User: How can a nanobody cover a patch of strands and loops where greasy side chains lie among polar and charged ones, burying the first without stranding the rest? The target is the T9SS C-terminal target domain-containing protein of Chryseotalea sanaruensis.

Target sequence: MTNARSLQITPDCDQFNVKVTVDQNNKVVLEVTGLKGKQLLHLVGNKGFAKQNISEEELNNLGKGSYVLIVIDQKGSENFCQKHVDFTIN

Starting nanobody: QVQLQESGGGLVQPGGSLRLSCAASGLTSDPLQSSWYRQAPGKERELVATTNKSGSKTQYADSVKGRFTISRDNAKNTVSLQMNSLKPEDTAVYYCNLILGEDGELRFYWGQGTQVTVSS

Backbone model:
């Protein structure tokens, strides 16, 4: 189980929670609660890998590596909050 | 098409300074958020510094507070990172990241990175 860390340069991040669990079979379970707006997912990995708008299905097809999932609560065109969660696929 | 190019990396002795720059082309609007990340060999990419659209709010990793300063020049479409009092543990590839709003969508853009090496 990996807890999110906040990137707090926009307001109201405290109501929004993210959990990522990676089980023994490398199944990634994403739990997001407290959203006030549109959920967006962005994934960053090793060696310049980055994917915008990644789906939860795609999270379960990742190769070995270390990743940061960026989860965004977009409450308006310039009003958004994000949290980062590190995880590893062995 | 939006493209980011970092520059300003290099080899520097401990205690030295470097200024990184990120030149953006193809922007359709001012970035909503501008950030610097770094990745050392064998480690995960970590956030170093970030700032909002106006530059009124900034956030830094604890390991760089007081030593690094992020700034933006929207007229030149550049984001900079002033790095002072450099330490060997600051050795990493540094990446620029921009978040733009495009037709109601948030888009993330990354540069290719610039190497910073702090060594005697």
């Amino acid at each position: 189980m990996t807890n999110a860390r906040s990137l707090q340069i926009t307001p109201d991040c405290d109501q929004f929670n993210v959990k990522v669990t990676v089980d023994q079979n490398n199944k990634v379970v994403l739990e997001v609660t407290g959203l006030k707006g549109k959920q967006l997912l962005h994934l960053v990995g090793n060696k310049g890998f980055a994917k915008q708008n990644i789906s939860e299905e795609e999270l379960n097809n990742l190769g070995k590596g270390s990743y940061v999932l960026i989860v965004i609560d977009q409450k308006g065109s310039e009003n958004f909050c994000q949290k980062h969660v590190d995880f590893t696929i062995n | 098409q939006v493209q980011l190019q970092e520059s300003g990396g290099g080899l520097v002795q401990p205690g030295g300074s470097l200024r990184l720059s990120c030149a953006a082309s193809g922007l359709t609007s001012d970035p909503l958020q501008s950030s610097w990340y770094r990745q050392a060999p064998g480690k995960e990419r970590e956030l170093v510094a970030t700032t909002n659209k106006s530059g009124s709010k900034t956030q830094y990793a604890d390991s760089v507070k007081g030593r690094f300063t992020i700034s933006r020049d929207n007229a030149k479409n550049t984001v900079s990172l002033q790095m002072n009092s450099l330490k060997p543990e600051d050795t990493a590839v540094y990446y620029c990241n921009l978040i733009l709003g495009e037709d109601g969508e948030l888009r993330f853009y990354w540069g290719q990175g610039t190497q910073v090496t702090v060594s005697s």

Expert: It has to repay the water it displaces with close packing and polar partners. Every structure and binding outcome here is a prediction, and none is a measurement. Numbering runs sequentially along each chain, not by an antibody scheme. Edits are always to the binder, and each variant is built on and compared with the incumbent, the best design so far.

User: Binder Asn52 in CDR2 grazes target Ile9. In CDR3, Leu106 rests on target Leu40, Gln74 and Phe80, and Phe108 on target His42, Ile70 and Ile72. Could Asn52Gly, Leu106Tyr and Phe108Leu together cost the binder some grip?

Expert: Yes, the predicted grip loosens, and the starting design stays. No reliable bound arrangement emerges. Tyrosine may be too bulky at 106, but the three edits cannot be separated.

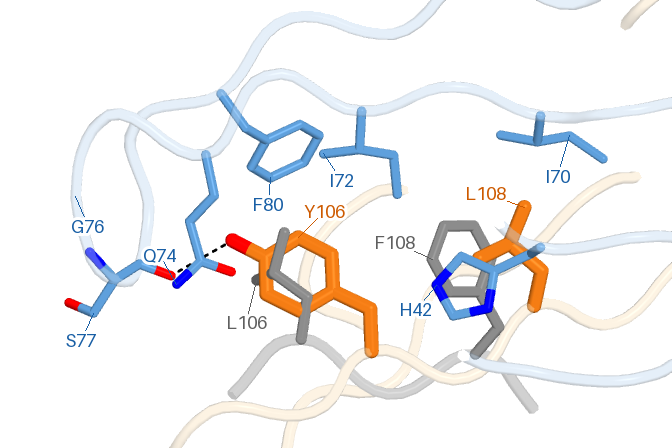
Leu106Tyr and Phe108Leu near target His42, Ile70, Ile72 and Phe80, with old side chains gray, new ones orange and target residues blue. In every panel, a dashed line is a polar contact in that particular model; the text follows the consensus of the predictions, so the two can differ.

User: Binder Arg107 in CDR3 only brushes target Gln52. Does the Arg107Leu variant outperform the incumbent?

Expert: No, they are predicted to perform alike, so the edit is dropped. Leucine settles against target Gln52, while binder Trp110 loses its hydrogen bond to target His42. The positive charge seems dispensable here.

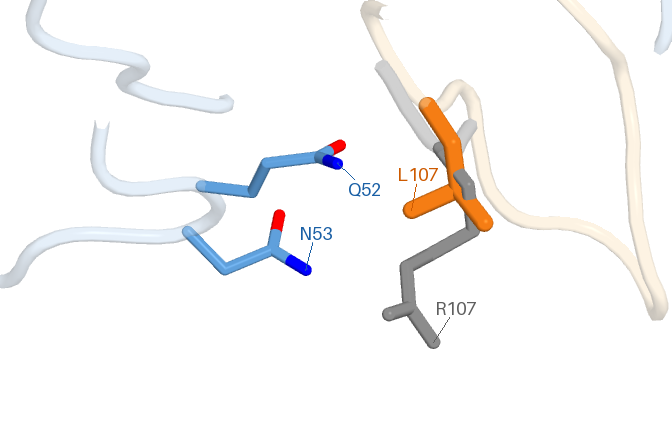
Arg107Leu beside target Gln52 and Asn53.

User: Binder Glu105 forms a salt bridge with target Lys38, and Phe108 adds a backbone hydrogen bond to target Gln52 to its packing. Briefly: Glu105Asn, Arg107Ser and Phe108His, and binding?

Expert: They impair predicted binding and are discarded. With no dependable pose, the cause is uncertain. Asparagine cannot form the salt bridge, and polar histidine probably suits the target's two isoleucines poorly.

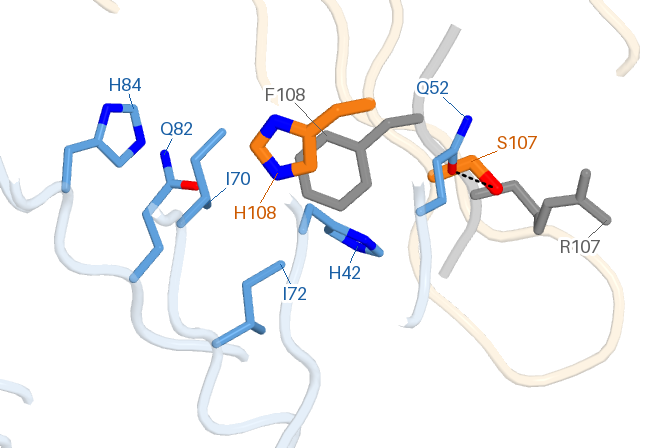
Phe108His and Arg107Ser with target His42, Gln52, Ile70 and Ile72.

User: Binder Thr58 in CDR2 makes no lasting contact, Gly104 skims target Gln74, and Leu106 lies against target Leu40, Gln74 and Phe80. How does a variant with Thr58Tyr, Gly104Arg and Leu106Phe compare in affinity?

Expert: Its predicted affinity falls far short of the incumbent's, and it finds no convincing pose. All three edits add bulk, so crowding is plausible, as is the loss of glycine's flexibility in the loop.

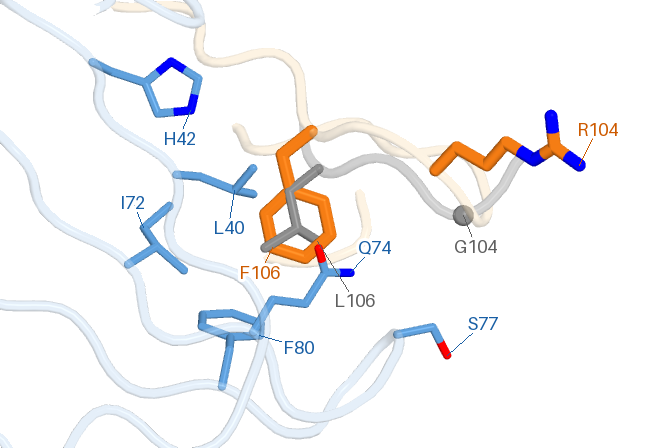
Leu106Phe and Gly104Arg near target Leu40, Ile72, Gln74 and Phe80.

User: Binder Gln33 in CDR1 touches target Ile9 and hydrogen-bonds to target Gln82, while Phe108 covers target His42, Ile70 and Ile72. Could Gln33Arg with Phe108Leu weaken the hold?

Expert: No, the modelled hold tightens, and this becomes the incumbent. Arg33 lies along target Ile9 and Phe80, hydrogen-bonding to target Thr10 and the Phe80 backbone. Leu108 keeps target His42 and the backbone bond to target Gln52, but leaves the isoleucines. Arginine's long stem and polar tip may suit this mixed surface, though either edit could supply the gain.

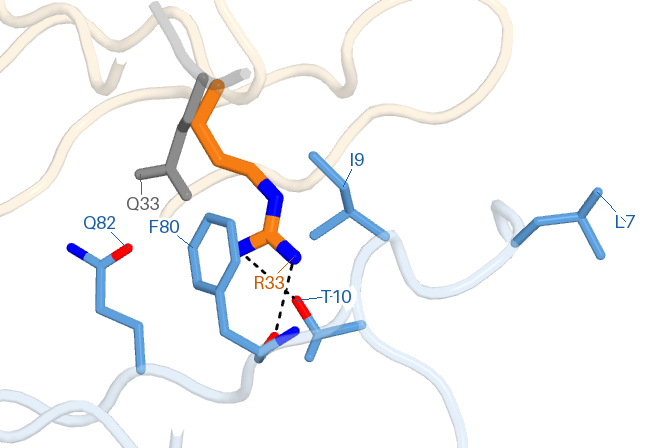
Gln33Arg among target Ile9, Thr10, Phe80 and Gln82.

User: Given that packing and those two hydrogen bonds from binder Arg33, does Arg33Leu outperform the incumbent?

Expert: No, their predicted binding is about level, and Arg33 stays. Leucine keeps target Ile9 and Phe80 without either hydrogen bond. Elsewhere, binder Glu44 gains a salt bridge to target Arg5, and binder Arg45 and Leu47 lose contacts. Covering the two greasy residues may matter more than the polar tip does.

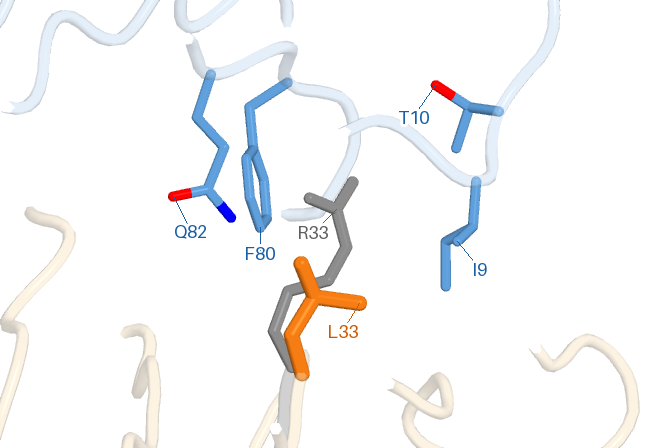
Arg33Leu with target Ile9, Thr10 and Phe80.

User: Binder Arg33 still spans target Ile9 and Phe80, Gly101 in CDR3 has no stable partner, and Arg107 brushes target Gln52. In short: Arg33Gln, Gly101Arg and Arg107Glu?

Expert: They impair computed binding and are not kept. Gln33 retains the packing but not the hydrogen bonds. Arg101 bonds to the backbone of target Gly76 and Ser77, and Glu107 grazes target Asn53. Binder Leu106 gains a backbone bond to target Gln74 but loses target Ile72. The new polar contacts apparently do not repay the losses.

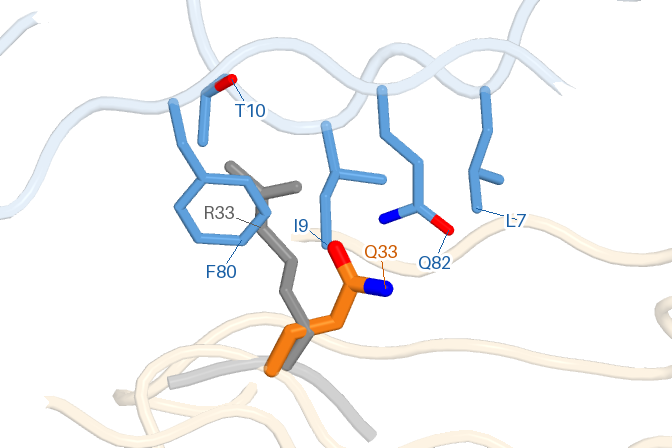
Arg33Gln with target Ile9, Thr10, Phe80 and Gln82.

User: In the incumbent, binder Leu106 nestles among target Leu40, Ile72, Gln74 and Phe80, and Arg33 touches that same Phe80. How does Arg33Lys with Leu106Lys compare?

Expert: It falls far below the incumbent in predicted affinity, with no trustworthy pose. Lysine at 106 is the likelier cause, since it would put a charge in a largely greasy hollow, whereas position 33 tolerates leucine.

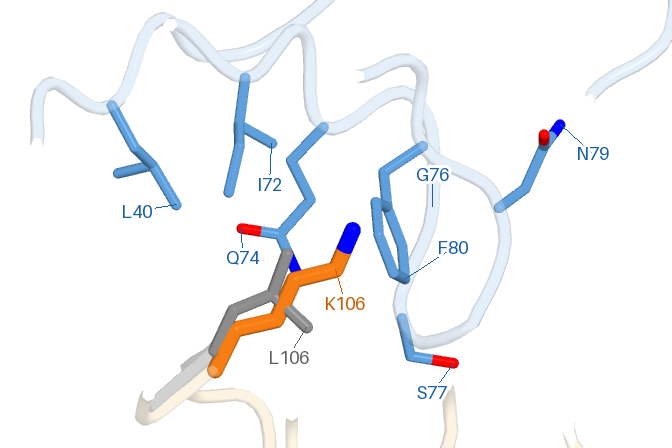
Leu106Lys, laid onto the earlier design's pose, near target Leu40, Ile72, Gln74 and Phe80.

User: Binder Leu106 fills that hollow, and Leu108 leans on target His42. Could Leu106Tyr with Leu108Asp cost some grip?

Expert: Yes, the predicted grip loosens greatly, and the incumbent stands. No settled pose appears. Tyrosine may overfill the hollow, and aspartate would pay heavily to shed water near the target's isoleucines.

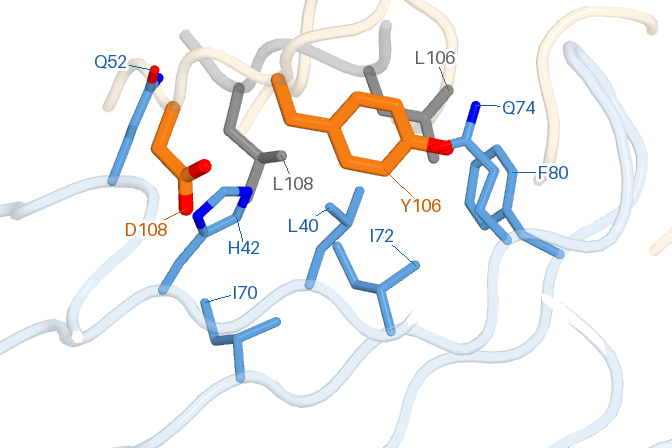
Leu106Tyr and Leu108Asp with target Leu40, His42, Ile70, Ile72 and Phe80.

User: Binder Lys57 in CDR2 lies against target Ile9. Does Lys57Gln outperform the incumbent?

Expert: No, it is predicted to underperform, so lysine stays. Gln57 makes no steady contact, and binder Arg33 loses its bond to target Thr10. Lysine's longer hydrocarbon stem probably provides reach that glutamine lacks.

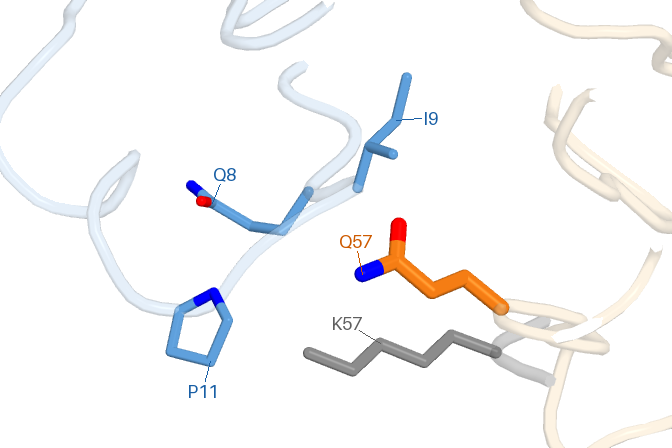
Lys57Gln near target Gln8, Ile9 and Pro11.

User: Binder Thr58 now skims target Ile9, and Leu106 sits between target Leu40, Ile72, Gln74 and Phe80. Briefly: Thr58Glu with Leu106Phe?

Expert: The pair severely impairs predicted binding, gives no credible pose and is set aside. Every variant replacing Leu106 has lost its pose, which suggests a demanding fit, although each carries other edits too.

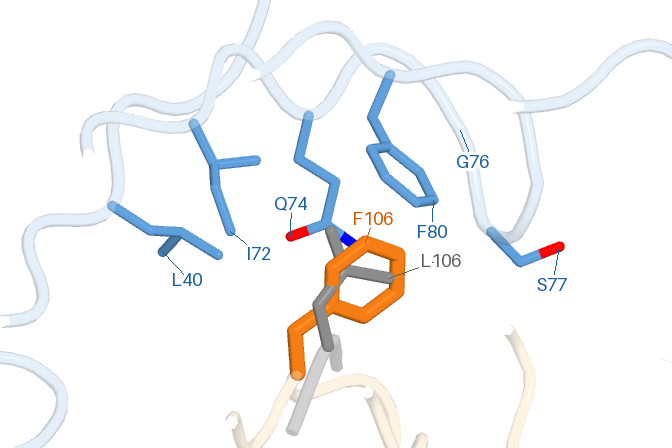
Leu106Phe with target Leu40, Ile72, Gln74 and Phe80.

User: Binder Leu32 in CDR1 touches target Glu78 and Phe80. Neither Gly101 nor, in this incumbent, Glu105 holds a steady contact. How do Leu32Val, Gly101Phe and Glu105Trp together compare?

Expert: The variant far outperforms the incumbent in predicted affinity and replaces it. Val32 keeps both contacts, Phe101 rests on target Ser77, and Trp105 covers target Lys38 and Leu40. Binder Leu106 gains a backbone bond to target Gln74, while Arg33 loses its bond to target Thr10. Two idle positions now bury surface with rings, a likely source of the gain, though no edit is isolated.

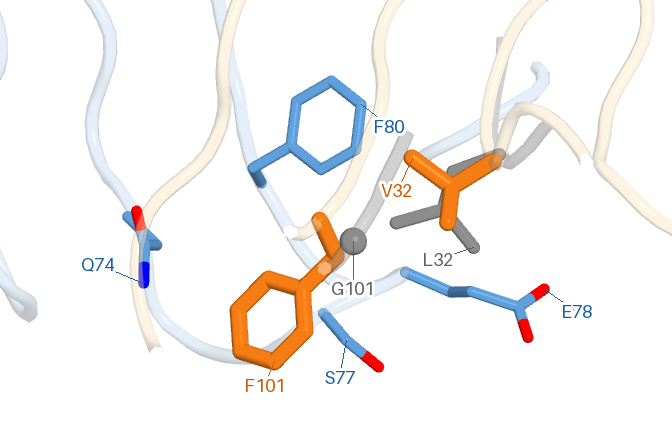
Leu32Val and Gly101Phe near target Ser77, Glu78 and Phe80.

User: Binder Asn52 makes only glancing contact with target Ile9. Could Asn52Gln loosen the grip?

Expert: Yes, the modelled grip loosens sharply, so asparagine stays. The new glutamine finds no steady partner, and binder Lys57 loses target Ile9. The contacts hardly explain so large a drop; asparagine may help shape CDR2.

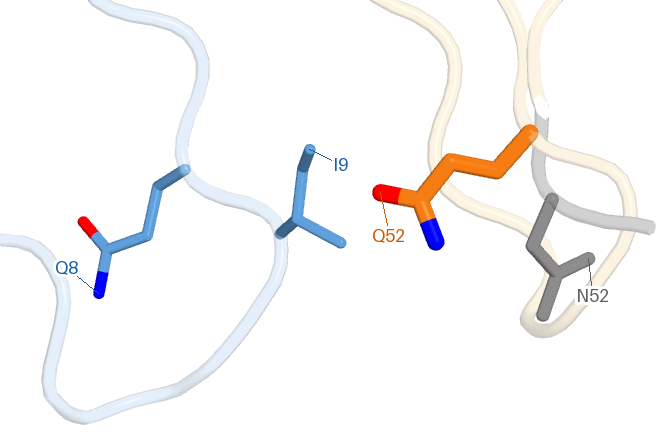
Asn52Gln near target Gln8 and Ile9.

User: Binder Asn52 and Lys57 both meet target Ile9, the first only lightly. Does Asn52Gln with Lys57Ala outperform the incumbent?

Expert: No, it underperforms in the predictions and is dropped. The glutamine grazes target Glu78, and Ala57 holds nothing steadily. Binder Val32 loses target Phe80, and binder Tyr37 its hydrogen bond to target His84. Why the drop is milder than with Asn52Gln alone is unclear.

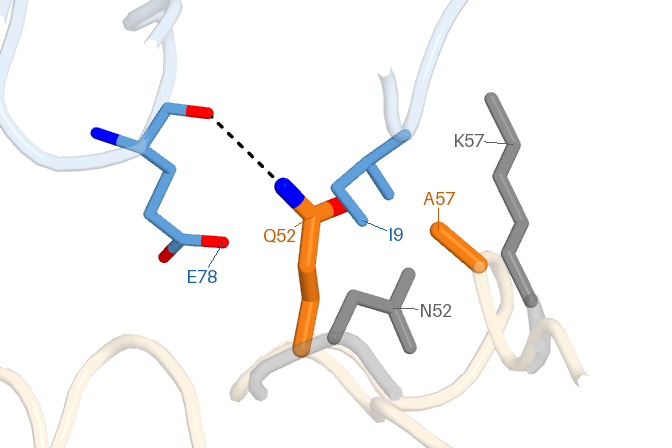
Lys57Ala and Asn52Gln with target Ile9 and Glu78.

User: Binder Arg107 now lies against target Gln52. In short: Arg107Lys and binding?

Expert: It improves predicted binding and is carried forward. Lys107 only brushes target His42 and Gln52, but binder Trp105 leaves target Lys38 and gains target His42, Gln52 and Asn53. The benefit seems indirect, with lysine perhaps leaving room for the neighbouring ring.

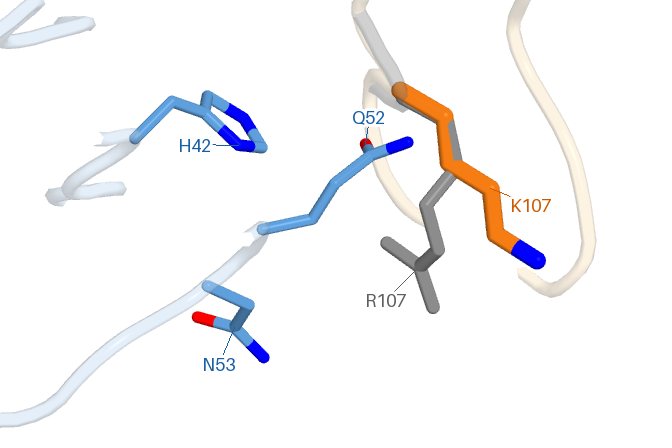
Arg107Lys beside target His42, Gln52 and Asn53.

User: Binder Thr51 in CDR2 grazes target Ile9, Phe101 rests on target Ser77, and Leu108 now touches target His42 and Ile70. How does Thr51Ser with Phe101Leu and Leu108Phe compare?

Expert: Its predicted affinity falls far short, and the incumbent stays. Ser51 and Leu101 keep the old contacts, and Phe108 adds target Ile72 and Gln82. But binder Trp105 returns to target Lys38, giving up target His42, Gln52 and Asn53. The larger residue at 108 may displace it, though the other edits could contribute. More contacts at one position need not help the whole interface.

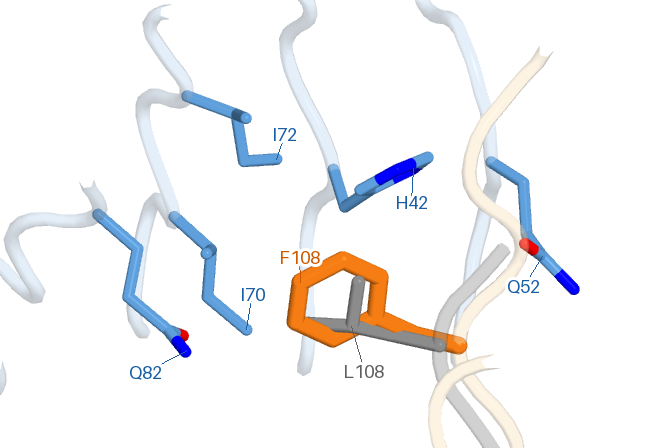
Leu108Phe with target His42, Gln52, Ile70, Ile72 and Gln82.

User: Which design is best overall?

Expert: The one carrying Leu32Val, Gln33Arg, Gly101Phe, Glu105Trp, Arg107Lys and Phe108Leu. It is predicted to bind far better than the start, with a confidently modelled interface.

Final nanobody: QVQLQESGGGLVQPGGSLRLSCAASGLTSDPVRSSWYRQAPGKERELVATTNKSGSKTQYADSVKGRFTISRDNAKNTVSLQMNSLKPEDTAVYYCNLILFEDGWLKLYWGQGTQVTVSS

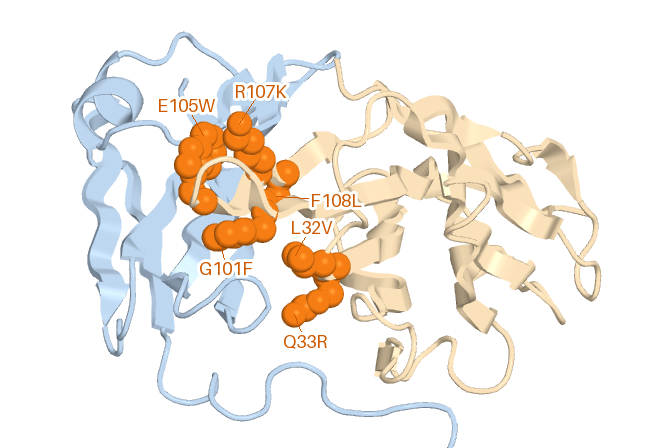
The final complex, with the target pale blue, the binder pale orange and side chains that differ from the start as orange spheres.

User: What does this target want from a binder?

Expert: The predictions favor a largely hydrophobic CDR3 across the target's strands. Binder Leu106 meets target Ile72, Gln74 and Phe80, Leu108 meets target His42 and Ile70, and both add backbone hydrogen bonds. Rings accompany the largest gain, with binder Phe101 on target Ser77 and Trp105 over target Leu40, His42, Gln52 and Asn53. Beside that tryptophan, lysine is preferred to arginine at 107.

Binder Val32, Ile99 and Arg33 surround target Phe80, and position 33 also covers target Ile9, where arginine or leucine serves. In CDR2, the predictions favor keeping Asn52 and the long Lys57. Framework Tyr37 and Trp110 of the binder cover target His84, with Trp110 also reaching target Val44 and Ile70.

They disfavor glutamine at binder position 52 and shorter side chains at 57. On the evidence of combined edits only, they also disfavor rings or charge at 106, polar residues at 108, and phenylalanine at 108 once Trp105 is present.